# Reading the interface of a minibinder for a bacterial N-acetyltransferase domain

The target is a bacterial N-acetyltransferase domain-containing protein.

Target sequence: MTEIRLRPWAAQDLPLLRAQNTAEMTAHLGGPEAESALLDRHRRYLDTTEPGQMYVVLLDEVAAGGIGYWERQWRGELVYETGWHVLPGFQGRGIASRAAAQVARLAAAEGVHRELHAFPPVTNGASIAVCRKAGFSLRGECDFEYPKGTWIRCEDWWLPLTRAPQGPAGHAS

Starting minibinder: MSEEEKRTPAYKKARAVYLKVLKKLGFTEEEQERWLENESIMRSILFRRGKFKGKEFEERLEARVELLRDAGYVSSKSASEE

Folding the sequences together gives this model.
């Protein structure tokens, strides 16, 4: 049985961003980013002073992609957003949906925000399927700005992260 | 946020610094109230208080509030309840 593991993003992981930055893997997002943008992204992935965490997805200890969660301003609130990239040689194995389920638990454990969202473009059937498999609920279509100045038609897929109430006295359950 | 959470020293201290920052940045009284009452931003601020203390916390909070304002946080488009 193959096992996935999420390892916190580290300084050594910049090459994974380069590997993900191909025309094929960025086709739904406006194409590859410039090197300076990748360096800026890498710096953000290493920053632990804000809610959220980026991870390398390992399949049997081999880097298969990246996933994480971070703050996003959405409709008057701050929420968690998640996103992933699975390298072509690892696609079609359920890696993204299993990783997204783990991210949902990690975001819930951090507990800063009450919702986790993903915003796949309407044209990205693979990512939409990942959202469904990972147990996200479709809220509806939306317009999403990415990159800055460019608007993409997306679907808003979300999960609640709020635990059921424990009772007024805080008793052990 | 629960009334119990609002009574904690951590919440009260963070809120006081946040109000100071909002006033310094020229937020109107209506804007101050709306931002202070937003639970999601308050939780984000409390997270940062756990990472930074004192003057560094205040300086970083000021930069963060400016960033959120510039991105249109709680604008009429983002806050349908307005």
């Amino acid at each position: 049985m193959t096992e996935i593991r999420l390892r916190p993003w580290a300084a050594q992981d910049l090459p994974l961003l380069r590997a993900q930055n191909t025309a094929e893997m960025t086709a739904h997002l406006g194409g590859p980013e410039a090197e300076s943008a990748l360096l800026d992204r890498h710096r953000r992935y290493l920053d632990t002073t804000e809610p959220g965490q980026m991870y390398v997805v390992l399949l049997d200890e081999v880097a298969a992609g990246g996933i994480g969660y971070w703050e996003r301003q959405w409709r008057g609130e701050l929420v968690y957003e998640t996103g992933w990239h699975v390298l072509p040689g690892f696609q079609g194995r359920g890696i993204a949906s299993r990783a997204a389920a783990q991210v949902a638990r990690l975001a819930a454990a951090e507990g800063v925000h009450r919702e986790l969202h993903a915003f796949p473009p309407v044209t990205n059937g693979a990512s939409i399927a990942v959202c469904r498999k990972a147990g996200f609920s479709l809220r509806g279509e939306c317009d999403f700005e990415y990159p800055k100045g460019t608007w993409i038609r997306c679907e808003d897929w979300w999960l609640p992260l709020t635990r059921a109430p424990q009772g007024p006295a805080g008793h052990a359950s | 946020m629960s009334e119990e959470e609002k009574r904690t020293p951590a919440y009260k201290k963070a809120r006081a610094v946040y109000l100071k920052v909002l006033k310094k940045l020229g937020f109107t009284e209506e804007e101050q109230e709306r931002w202070l009452e937003n639970e999601s931003i308050m939780r984000s601020i409390l997270f940062r208080r756990g990472k930074f203390k004192g003057k560094e916390f205040e300086e970083r909070l000021e930069a963060r509030v400016e960033l959120l304002r510039d991105a249109g946080y709680v604008s009429s488009k983002s806050a349908s309840e307005e």

All structures and binding changes described here are computational predictions, not laboratory measurements.

## Binder helices 4 and 5

What happens when the starting binder receives R64F in helix 5 and S78A in its C-terminal loop?

Result: The modelled interface improves, and this variant becomes the parent, the design on which further mutations are made. R64 forms a salt bridge with target E71, whereas F64 only grazes target E71 and L78. Binder R48 gains packing against target E50, and position 78 has no stable contact before or after. A nonpolar ring may suit the surroundings of target L78, but this variant cannot separate the two mutations.

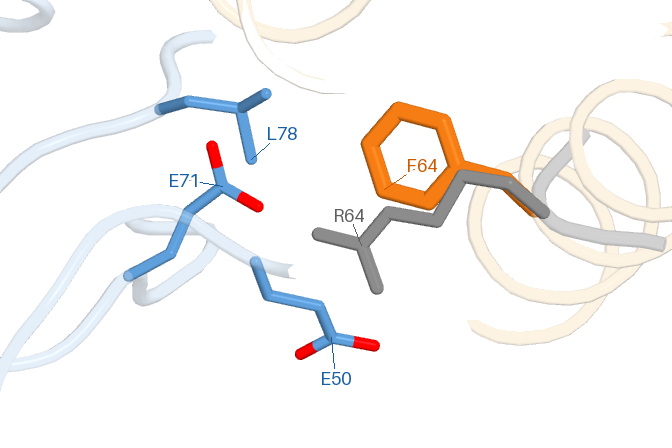
R64F beside target E50, E71 and L78, with the old side chain in gray, the new one in orange and target residues in blue. The close-ups each come from a single predicted structure, whose polar contacts are dashed; the text counts only contacts that most of the models share.

How does R49F, in helix 4, affect the design?

Result: Predicted binding is greatly reduced. Neither side chain keeps hold of the target, yet the binder shifts. Its R48 and Y73 gain contacts, but E39 loses its salt bridge with target R114, and K51 and F52 leave target T49. The effect appears indirect, perhaps because a nonpolar ring alters how the helix sits.

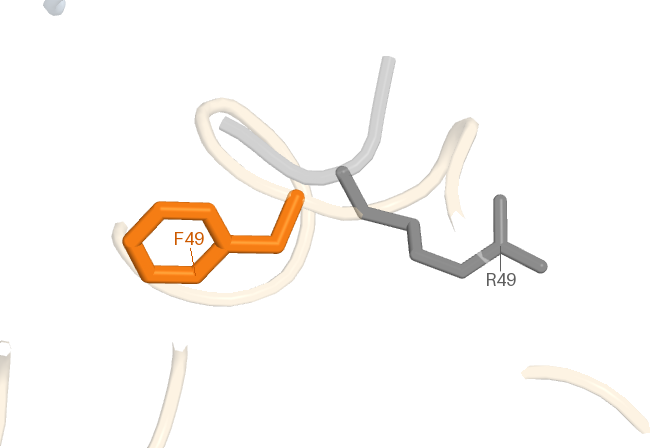
R49F, with no target residue near enough to be drawn.

What does A63K do in helix 5?

Result: Predicted binding is essentially unchanged, and the parent stays. Neither alanine nor lysine engages the target steadily, which probably leaves room for the added length and charge.

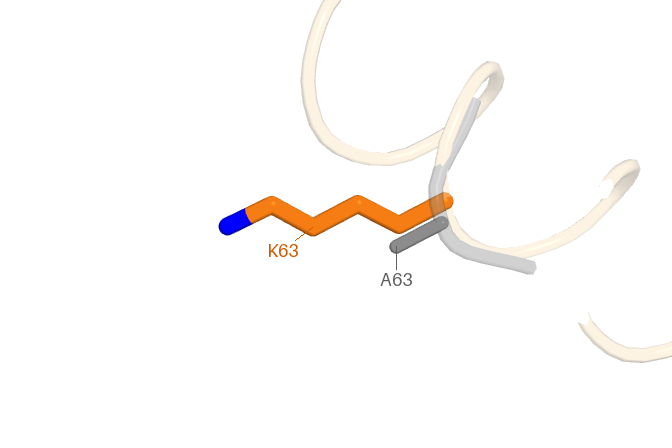
A63K, with no target residue within drawing range.

## Helix 4 and the adjoining loop

How does the binder fare with F47K in helix 4 and F52Y in the following loop?

Result: There is a large predicted loss. In the parent, F47 rests against target E50, P51, E110 and V112, and F52 against target T49. The variant cannot be placed reliably, so its contacts are unknown. Lysine may replace the ring's packing poorly despite the nearby glutamates, though this pair alone cannot assign the blame.

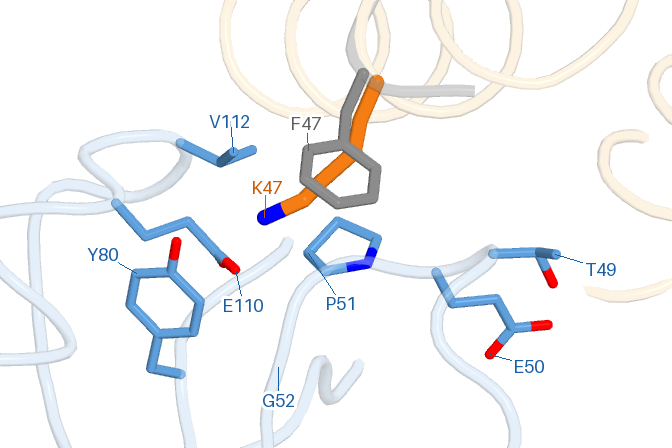
F47K overlaid on the parent's pose, near target E50, P51, E110 and V112.

What follows from R43L in helix 4?

Result: The modelled interface deteriorates sharply. R43 lies against target V112 and hydrogen bonds to the backbone of target G111, although it is close to the like charge of target R114. Leucine keeps only the V112 contact. The binder also moves, separating its S40 from target E77 and L78 and breaking the hydrogen bond from its Y73 to target G76. Arginine's reach and polar tip seem to outweigh any repulsion.

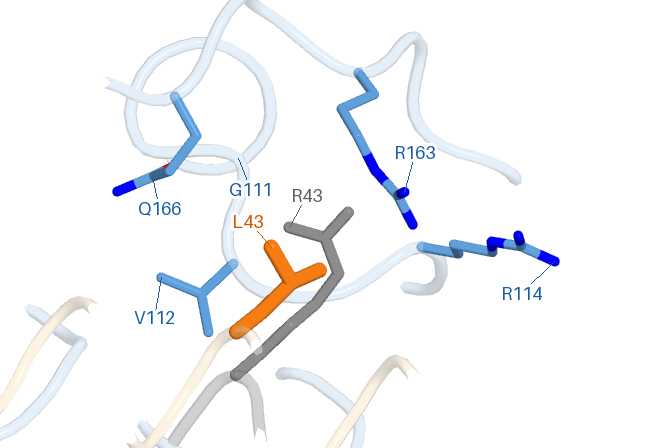
R43L with target G111, V112 and R114.

What if the binder carries F47L alone?

Result: It is predicted to bind far worse. No dependable placement emerges once the ring against target P51 and V112 is gone. Leucine is also hydrophobic, so the site probably calls for a broad, flat surface as well.

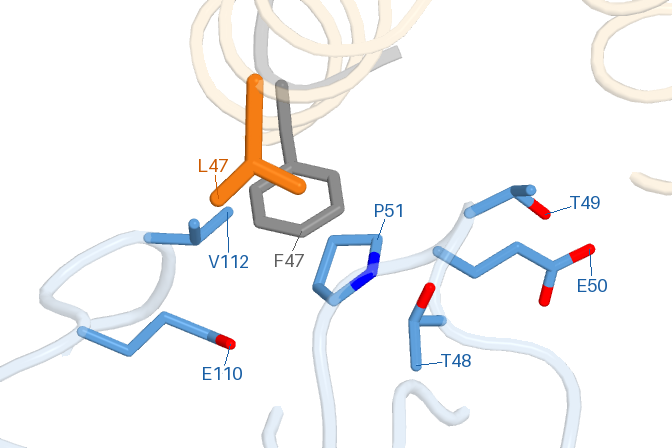
F47L among target E50, P51, E110 and V112.

How does the loop mutation F52N turn out?

Result: Predicted binding falls steeply. The parent's phenylalanine leans on target T49, while the variant's position on the target is uncertain. A small polar amide presumably cannot supply the same packing.

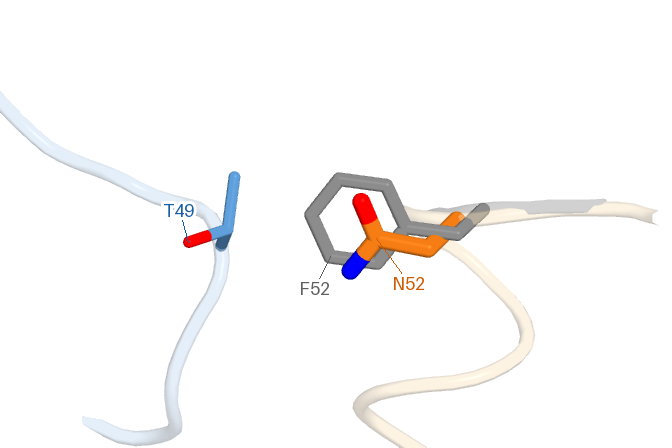
F52N superimposed on the parent's pose, beside target T49.

What about F52R at the same position?

Result: This brings a large predicted loss. The ring that meets target T49 is again missing, and the model finds no convincing arrangement. Arginine is long, so size alone seems insufficient here.

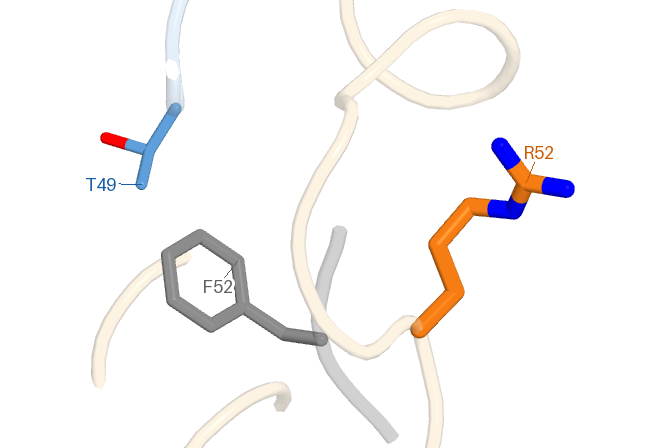
F52R overlaid on the parent's pose, next to target T49.

And what is the effect of F52Y alone?

Result: Predicted binding is about the same, so the parent keeps F52. Tyrosine preserves the packing against target T49 and adds a hydrogen bond to it, without evident benefit. The series suggests that the aromatic ring is what matters. It also points to F47K as the likely cause of the earlier double mutant's loss.

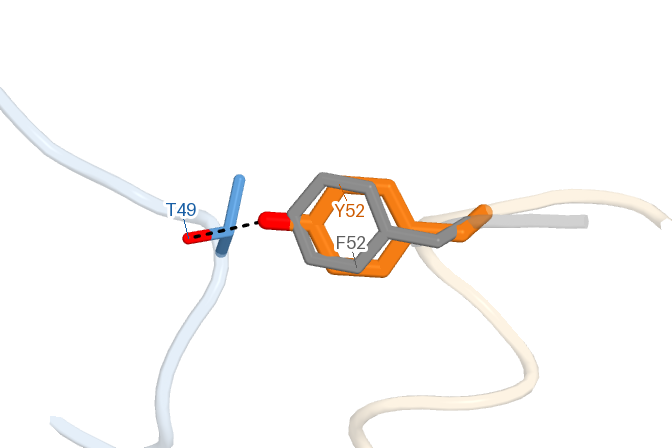
F52Y beside target T49.

## Around the target's G76 and G111 loops

What comes of pairing N38E, just before binder helix 4, with F64L?

Result: The modelled interface deteriorates greatly. In the parent, N38 hydrogen bonds to the backbone of target G76, and F64 lightly brushes target E71 and L78. The variant has no trustworthy placement. Glutamate lacks asparagine's hydrogen bond donor and brings negative charge near target E77, which could matter, but F64L may also contribute.

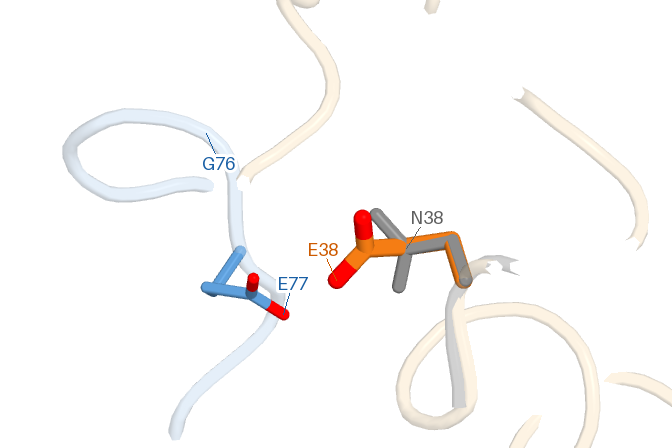
N38E laid over the parent's pose, with target G76 and E77.

How does the binder respond to R43K together with A71L, in the loop after helix 5?

Result: It is predicted to bind much worse. The parent's R43 meets target G111 and V112, and its A71 just reaches target Q73, but the variant's contacts cannot be established. Lysine may fail to reproduce arginine's hydrogen bonding, leucine may crowd the loop, or both.

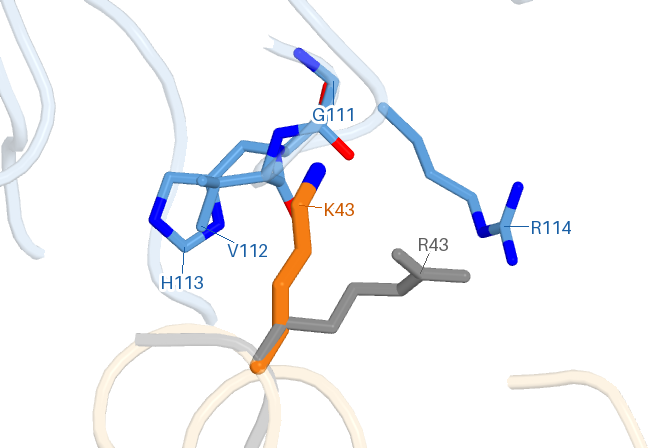
R43K superimposed on the parent's pose, near target G111, V112, H113 and R114.

## The binder's C-terminal loop

What does G72K do in this loop?

Result: Predicted binding is improved, and G72K joins the parent. G72 skims target Q73, while K72 has no lasting target contact. The binder shifts, and its Y73 loses both packing and a hydrogen bond with target G76. These contacts do not explain the gain.

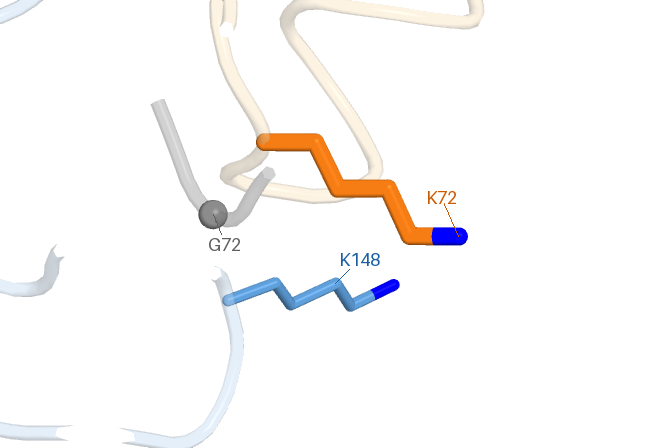
G72K near target K148, with the previous binder laid onto the new pose.

What happens with A71G, one residue earlier?

Result: There is a large predicted gain, and this variant becomes the parent. Like alanine, glycine makes only glancing contact with target Q73, but the binder settles differently. Binder L68 now packs against target L78, and backbone-to-backbone hydrogen bonds join binder Y73 to target Q73 and binder S75 to target E71. Binder R48 gives up its salt bridge with target E50. Glycine permits backbone angles that alanine disfavors, which may help the loop lie along the target strand.

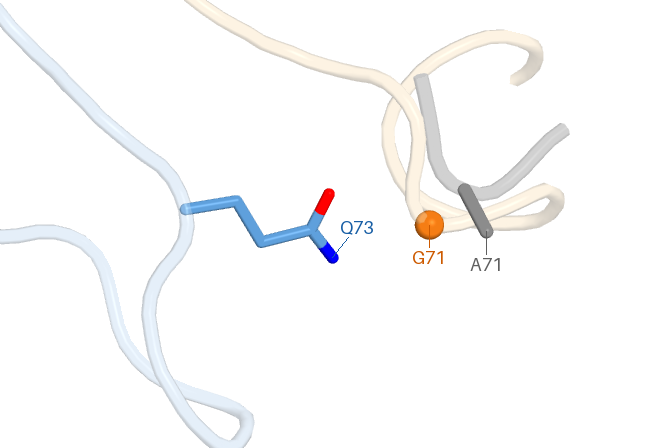
A71G beside target Q73.

What is the effect of A78S, which restores the binder's starting residue?

Result: Predicted binding is effectively unchanged, and A78 stays. In the current arrangement, either side chain rests against target W70. This hints that R64F drove the first variant's gain, although the loop's contacts have since changed. The backbone pairings of binder Y73 and S75 disappear at no clear cost, so they are unlikely to account alone for the benefit of A71G.

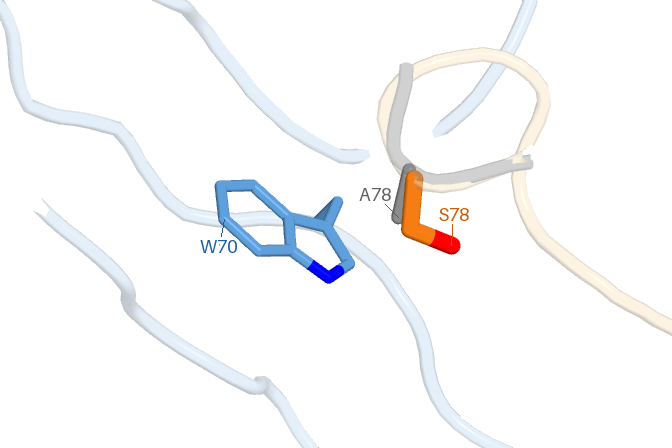
A78S next to target W70.

How does K77Q in this loop fare alongside F47W in helix 4?

Result: The modelled interface holds about level, and neither mutation is kept. W47 retains packing with target E50, P51 and V112, trading E110 for T49. Q77 keeps the hydrogen bond to target D47's backbone but loses lysine's packing against target G52, Q53, M54 and W70. Elsewhere, binder K51 moves from target T49 to T48, binder R60 reaches T49, and binder K72 forms a salt bridge with target E145. Both mutations may be tolerated, or their effects may cancel.

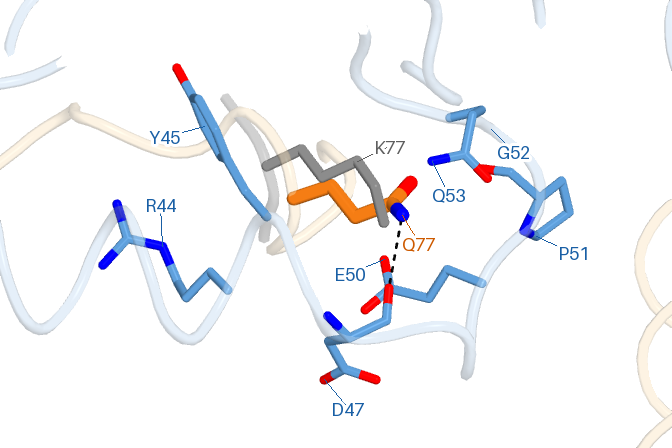
K77Q among target D47, E50, P51, G52 and Q53.

## The whole complex

The best design carries R64F, A71G, G72K and S78A, and is predicted to bind far better than the starting binder.

Final sequence: MSEEEKRTPAYKKARAVYLKVLKKLGFTEEEQERWLENESIMRSILFRRGKFKGKEFEERLEAFVELLRDGKYVSSKAASEE

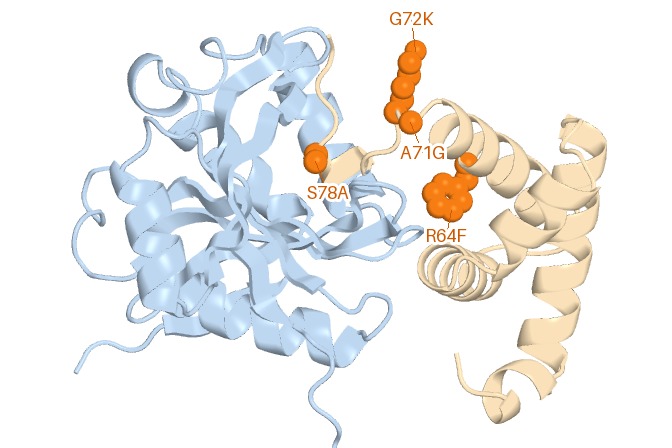
The final complex, with the target in pale blue, the binder in pale orange and side chains that differ from the start as orange spheres.

## What this target wants from a binder

The predictions favor an interface built around binder helix 4. Position 47 suits an aromatic ring against target E50, P51 and V112, position 52 suits phenylalanine or tyrosine against target T49, and position 43 suits arginine beside target V112. In the final model, binder N38, S40 and S44 add hydrogen bonds, while binder E39 and R48 form salt bridges with target R114 and E71, though none of these binder residues is tested alone.

In the C-terminal loop, the predictions favor glycine at 71 and lysine at 72, probably for their influence on its shape. With them, binder L68 and Y73 to S75 lie along target W70 to Q73, and the tail reaches target R44 and Y146. Position 78 accepts alanine or serine, and phenylalanine is a plausible but less certain preference at 64.

The predictions argue against nonaromatic residues at binder positions 47 and 52, leucine at 43, and phenylalanine at 49, even though that position has no steady hold on the target. N38E with F64L and R43K with A71L are also disfavored as pairs.